# A nanobody against an AlpA family phage regulatory protein

The surface covered by this nanobody belonged to a bacterial AlpA family phage regulatory protein. Helices and neighboring loops formed a patch of aliphatic and aromatic side chains, with charged residues alongside. Every structure and binding outcome described here was computed, and none was measured.

Target sequence: MNETLVTNQLSGFLRLEQVLQLIPVSKATWWNGCRSGQFPKPYKLAPRVTAWKANDIRQWIERFDSTYPATEI

Starting nanobody: QVQLVESGGALVQPGGSLRLSCAASGFTSNIILIRWYRQAPGKEREWVAAILTKVDDLTYEDSVKGRFTISRDDARNTVYLQMNSLKPEDTAVYYCAAIAFTYDPRRGRVRGSKHWGQGTQVTVSS

The two are predicted to dock like this:
């Protein structure tokens, strides 16, 4: 099954490993935040292929600009 | 602290090309998003292009798609904006901005911050 190929061919999506390169939290923290609504929701692109829209991640990151002070995670 | 310096702005004829640079210094490994903005005289600052640095996800505002290209050089801690087919309406001061995440080990928190460069003037005129 070409699950990696599906993810690589769908521009604008990020896998968990890529998300954690951007947002320096643990996997547990990330998943807990996704469940609670703190972090952007994932999409299941195929069996065993879960990803996040790059635009959702970018918009989430942008709320840490100078107008919005640091948030505890 | 992250510091940003833009360069490469110039006077150019319509149809010409320029390459802008956004050189980052300080704790650059914490930078996760770099955006180019522009501000024309009498107008509000507007978004132009963005890169999620560690994953090379690129996004462009519709009016510059196909004409502008964002790229990076990790060895020089620099992000570039290649501007082709320049038009008079591209005349503006161009700014880069960076969003960085810093880990606070005392509290187990991630802190975000935004940093701006000083800007570089691009003028497209015959």
């Amino acid at each position: 099954m070409n699950e990696t190929l599906v993810t690589n061919q769908l521009s604008g999506f990020l896998r968990l490993e890529q998300v954690l390169q951007l947002i320096p939290v643990s996997k547990a923290t990330w998943w807990n935040g996704c469940r609670s609504g703190q972090f952007p929701k994932p999409y299941k692109l195929a069996p065993r292929v879960t990803a996040w829209k790059a635009n959702d991640i970018r918009q989430w990151i942008e709320r840490f600009d100078s107008t919005y002070p640091a948030t505890e995670i | 602290q992250v510091q940003l310096v833009e360069s490469g702005g110039a006077l150019v004829q319509p149809g010409g090309s320029l390459r802008l640079s956004c050189a980052a210094s300080g704790f650059t490994s914490n930078i996760i998003l770099i955006r180019w903005y522009r501000q024309a005289p009498g107008k509000e600052r507007e978004w132009v292009a963005a890169i999620l640095t560690k994953v090379d996800d690129l996004t462009y505002e519709d009016s510059v798609k196909g004409r502008f290209t964002i790229s990076r050089d990790d060895a020089r801690n620099t992000v570039y904006l290649q501007m082709n087919s320049l038009k008079p309406e591209d005349t503006a001061v161009y700014y880069c901005a960076a969003i960085a995440f810093t880990y606070d080990p005392r509290r187990g928190r991630v802190r975000g911050s935004k940093h701006w460069g000083q800007g570089t003037q691009v003028t497209v005129s015959s």

Residues are numbered sequentially along each chain, without an antibody numbering scheme. Each step edited the parent, meaning the best nanobody so far, and was compared with it.

## The charged helix face and the L22 patch

Step 1 made the edit R35->N in CDR1, where the arginine formed a salt bridge with target E62 but lay near the like-charged target R58. As a result, predicted affinity was neither gained nor lost, and the parent stayed. N35 hydrogen-bonded to E62, so relief from repulsion may have offset the lost salt bridge.

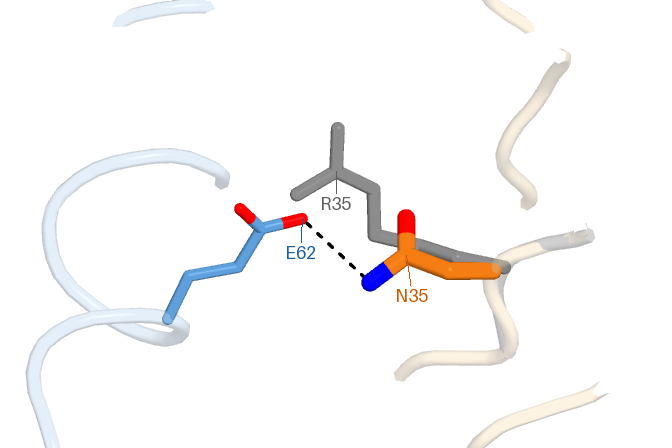
R35->N beside target E62, with the old binder laid onto the new pose (old side chain gray, new orange, target residues blue). These views use one predicted model apiece and draw its polar contacts as dashes; the text follows the consensus of the predictions, so the two can differ.

Step 2 tried V55->L in CDR2, where valine rested against target L14, Q18 and L22. In this variant, the modelled interaction was weakened, and valine stayed. No reliable pose emerged, but the longer leucine may have crowded a snug site.

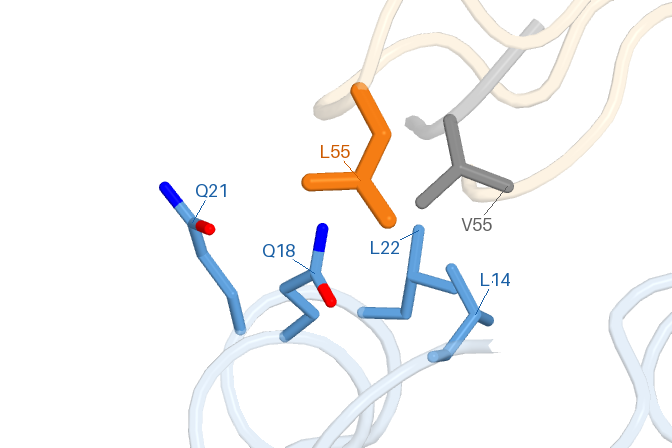
V55->L with target L14, Q18, Q21 and L22.

Step 3 returned to the arginine paired with target E62, with R35->Y. The prediction suggested poorer binding, and the edit was dropped. The complex could not be placed with confidence; perhaps a bulky ring suited this charged spot less than arginine or a small amide did.

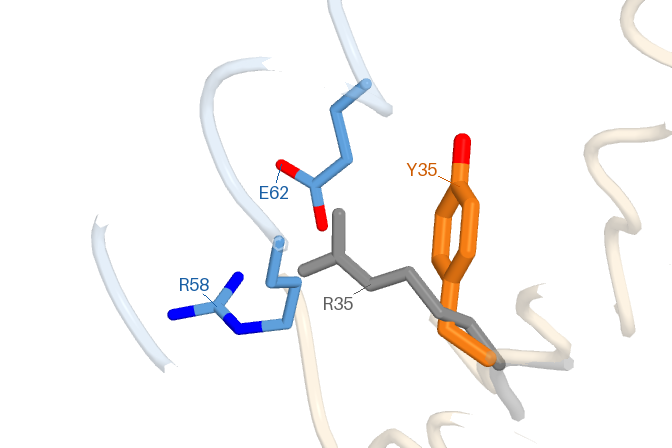
R35->Y with target R58 and E62.

## Around target F64 and D65

Step 4 made G112->L in CDR3, at a glycine that only grazed target F64. In the parent, this edit seemed unfavorable to predicted binding and was not kept. The pose was uncertain, though the loop may have needed glycine's small size or backbone freedom.

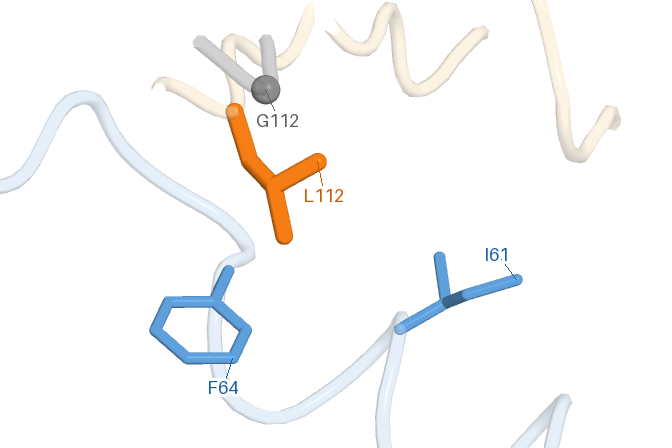
G112->L with target I61 and F64.

Step 5 made K114->N in CDR3, where lysine lay against target D65. Due to this edit, the computed interaction was reinforced, and the variant became the parent. N114 still touched D65, while binder R35 gained a salt bridge to D65 and binder R107 one to target E72. Binder I99 reached target F64, although it and binder L33 lost contact with target E62. The shorter, neutral side chain may have let R35 approach D65.

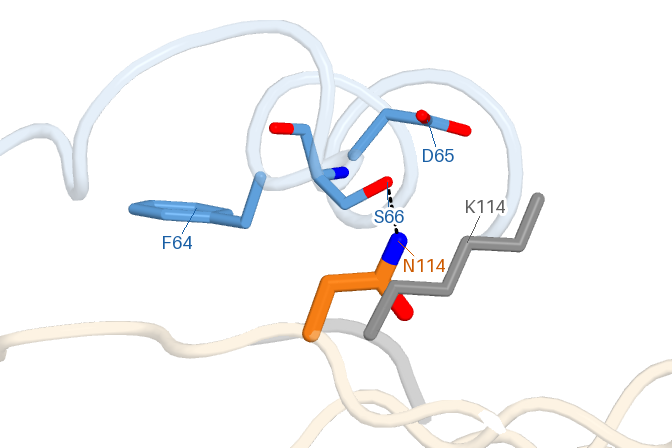
K114->N with target F64, D65 and S66.

## CDR contacts across the hydrophobic patch

Step 6 combined V55->I, at the valine touching target L14, Q18 and L22, with R109->Y, at a CDR3 arginine salt-bridged to target E72. As a result, much predicted affinity was lost, and neither edit was kept. With no dependable pose, crowding at 55 and loss of the charge pair both remained possible causes.

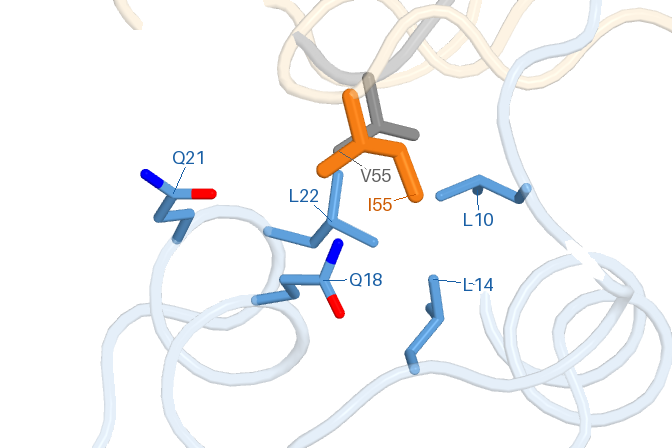
V55->I with target L10, L14, Q18, Q21 and L22.

Step 7 made F101->L in CDR3, where the ring contacted target I23, P24, W60, I61 and F64. In this variant, the predicted interaction was strengthened, and the edit was carried forward. L101 kept only P24 and F64, but binder Y103 gained target V25 and binder V110 gained W60. The R107 salt bridge was lost, as was a backbone hydrogen bond from V110 to target I73. A smaller hydrophobic residue probably let its neighbors settle onto the patch.

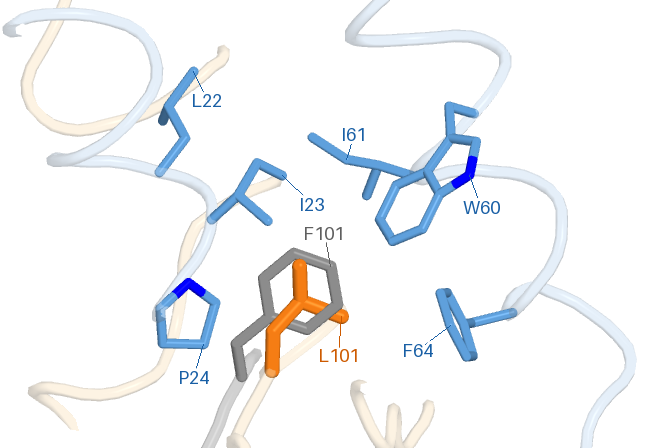
F101->L with target I23, P24, W60, I61 and F64.

Step 8 tried L52->E in CDR2, where leucine sat against target L22 and R58. The calculation suggested far poorer binding, so leucine stayed. No trustworthy pose was found. Burying a carboxylate beside L22 plausibly cost more than any attraction to R58 could repay.

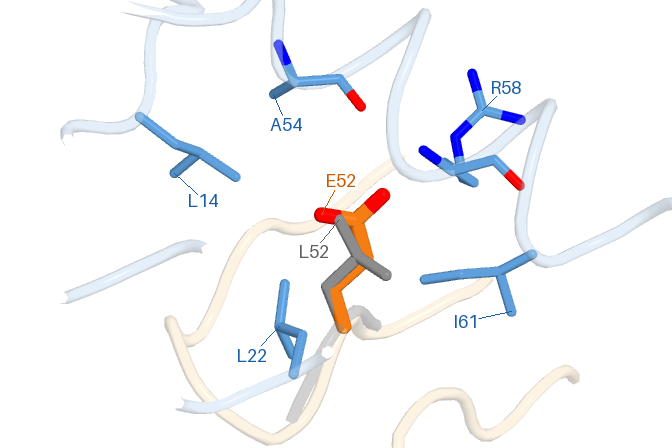
L52->E laid onto the parent's pose, with target L14, L22, A54, R58 and I61.

Step 9 paired I32->V in CDR1 with R111->L in CDR3. The isoleucine touched target L22 and I61, while the arginine merely brushed target F64 and I73. Together the edits seemed favorable to predicted binding, and both entered the parent. V32 kept the same partners, L111 grazed F64, and binder V110 gained contact with F64. These small changes did not reveal which edit helped.

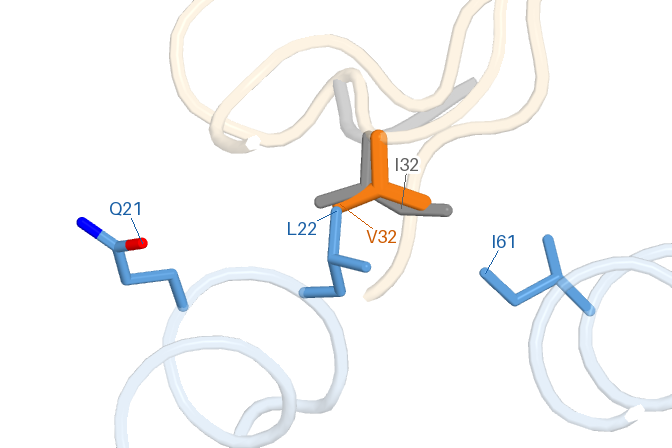
I32->V with target Q21, L22 and I61.

## The target surface from R58 to D65

Step 10 combined L33->M in CDR1 with I99->Y in CDR3. In this parent, L33 touched target R58, I61 and E62, and I99 touched target I61 and F64. Due to the pair, the modelled interaction was severely undermined, and both were discarded. M33 kept R58 and I61, while Y99 kept I61 and traded F64 for a hydrogen bond to target D65. Binder D57 and T59 gained contacts with R58, but binder R35 lost its salt bridge to D65. Tyrosine may have competed with R35, although neither edit was tested alone.

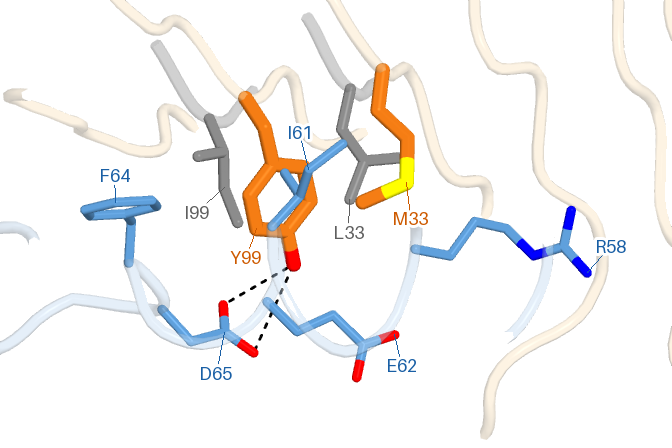
I99->Y and L33->M with target R58, I61, E62, F64 and D65.

Step 11 made L58->T at a CDR2 position with no consistent target contact. Predicted affinity neither rose nor fell appreciably as a result, and the parent was retained. Threonine also found no steady partner, which probably explained the indifference.

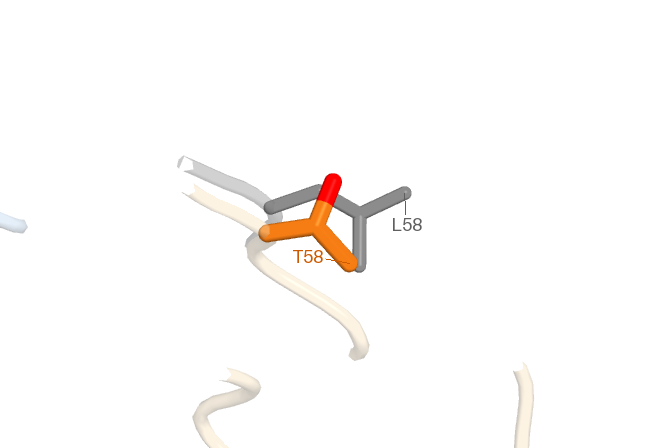
L58->T, with no target residue near enough to be drawn.

Step 12 joined L33->K, at the leucine against target R58, I61 and E62, with L101->M, at the leucine against target P24 and F64. In this variant, the computed interaction was greatly weakened, and both leucines stayed. The pose shifted, with K33 forming salt bridges to target E62 and D65 and M101 touching target I23, W60, I61 and F64. Binder V32 left target L22 and I61 for P24, and binder R35 lost its bridge to E62. The new charge pairs may have pulled CDR1 out of place, though methionine could also have contributed.

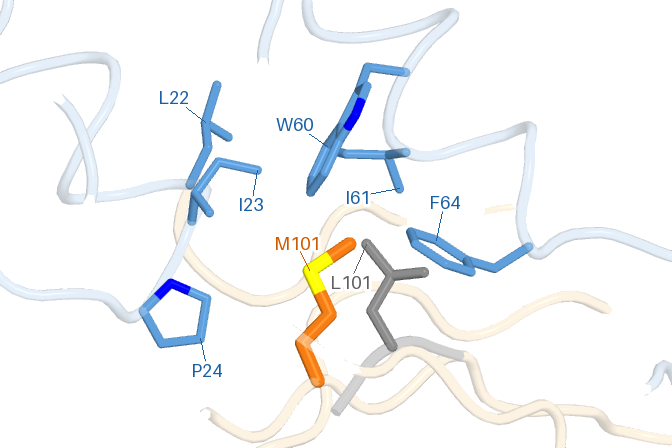
L101->M with target I23, P24, W60, I61 and F64.

Step 13 combined R35->Q with K54->T in CDR2. The arginine bridged target E62 and D65, and the lysine leaned on target Q21. Modelling suggested far poorer binding, and the parent stood. In a shifted pose, Q35 hydrogen-bonded to D65, T54 only skimmed target Q21 and L22, and binder L33 lost E62. Arginine may have mattered more than in step 1 because it now paired with both acids, but the effect of K54->T could not be separated.

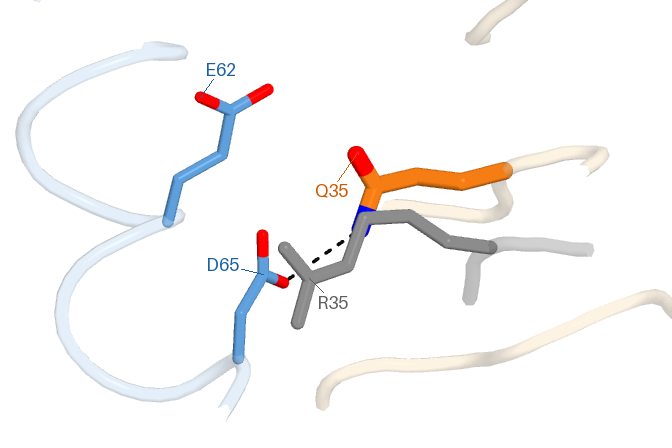
R35->Q with target E62 and D65.

Step 14 paired R35->H, at that same arginine, with A50->R, at a CDR2 alanine in faint contact with target R58. Placed in the parent, the pair seemed strongly unfavorable to predicted binding and was dropped. H35 hydrogen-bonded to target D65, while R50 took over the salt bridge to target E62 but pressed against R58. Moving the positive charge may thus have added repulsion while giving up the bridge to D65.

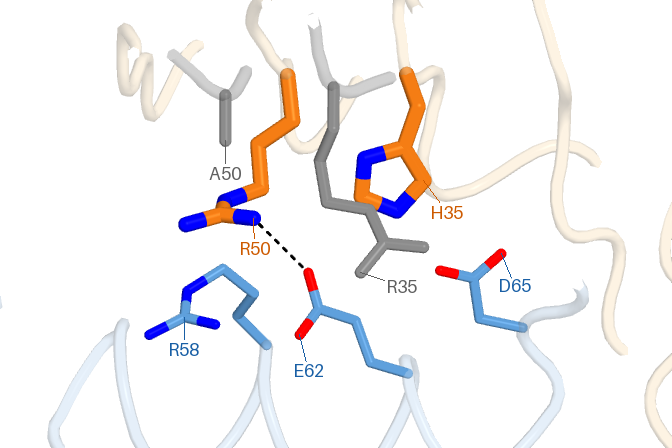
R35->H and A50->R with target R58, E62 and D65.

Step 15 combined L33->D, at the leucine covering target R58, I61 and E62, with G112->V, at the glycine now lightly touching target F64, T67 and Y68. Due to these edits, the predicted interaction was badly undermined, and neither was retained. The pose was unresolved. An acid near I61 and E62, a branched residue replacing glycine, or both could have been responsible.

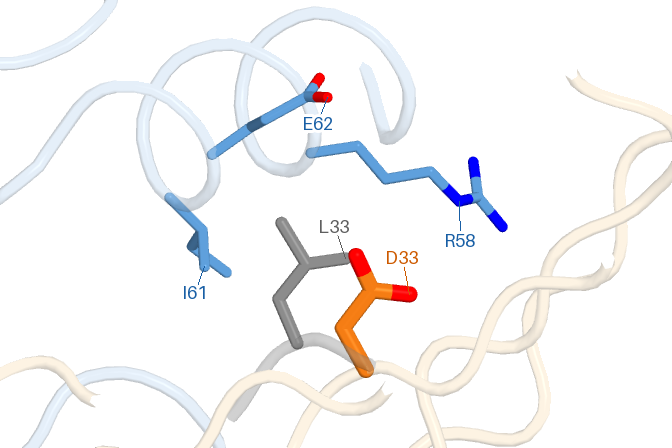
L33->D with target R58, I61 and E62.

## CDR3 and the target loops

Step 16 made S113->G in CDR3, where serine made glancing contact with target Y68, P69 and A70. The edit brought no clear gain or loss of predicted affinity, so serine stayed. G113 brushed target F64, T67 and P69, and binder N114 gained a backbone hydrogen bond with T67. The serine side chain apparently contributed little.

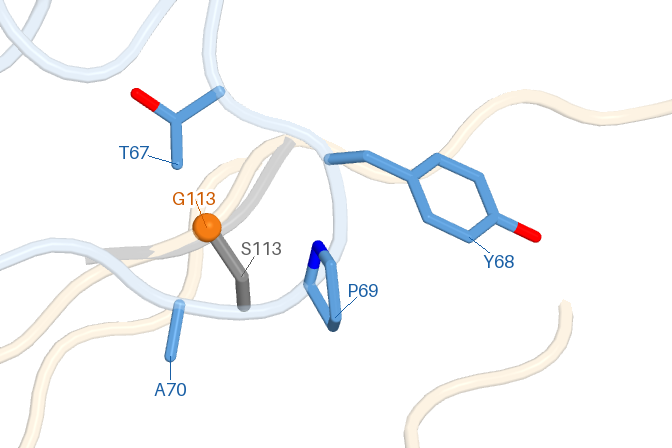
S113->G with target T67, Y68, P69 and A70.

Step 17 made L101->G, at the leucine resting on target P24 and F64. In this variant, the modelled interaction was greatly weakened, and leucine stayed. No convincing pose remained. Although leucine had improved on phenylalanine, removing the side chain probably left a gap over the patch and loosened the loop.

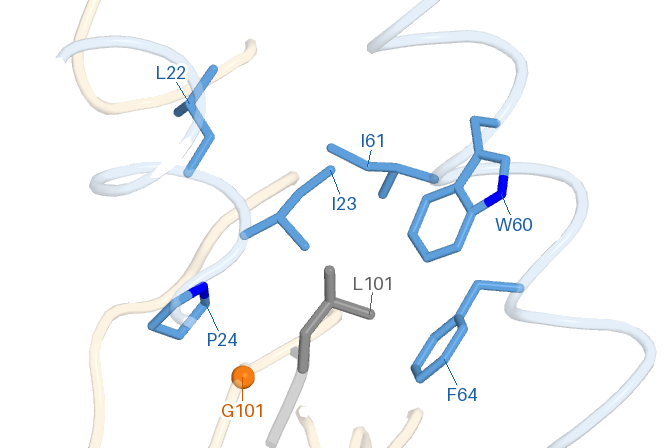
L101->G with target I23, P24, W60, I61 and F64.

## The whole interface

The best design was the variant from step 9, carrying I32->V, F101->L, R111->L and K114->N. It was predicted to bind far better than the start, and its interface was modelled with confidence.

Final nanobody: QVQLVESGGALVQPGGSLRLSCAASGFTSNIVLIRWYRQAPGKEREWVAAILTKVDDLTYEDSVKGRFTISRDDARNTVYLQMNSLKPEDTAVYYCAAIALTYDPRRGRVLGSNHWGQGTQVTVSS

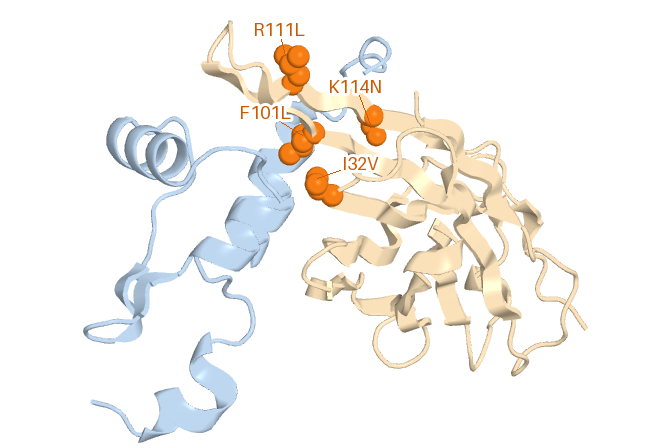
The final complex, with the target pale blue, the binder pale orange and side chains that differ from the start as orange spheres.

The predictions favored a binder that covered the target's hydrophobic patch with moderately sized aliphatic side chains. Binder V32, L33, L52 and V55 covered the region around target L14, L22, R58 and I61. Binder I99, L101 and V110, joined by the aromatic Y103, covered the region around target P24, V25, W60 and F64. At the acidic edge, the preferred arrangement was arginine at binder position 35, bridging target E62 and D65, with neutral asparagine at binder position 114. Binder positions 58 and 113 tolerated the smaller residues tried.

The predictions disfavored an acid at binder position 52, leucine at 55 or 112, tyrosine at 35 and glycine at 101. Replacing L33, placing tyrosine at 99 or moving the positive charge from 35 to 50 also looked risky, although that evidence came only from paired edits.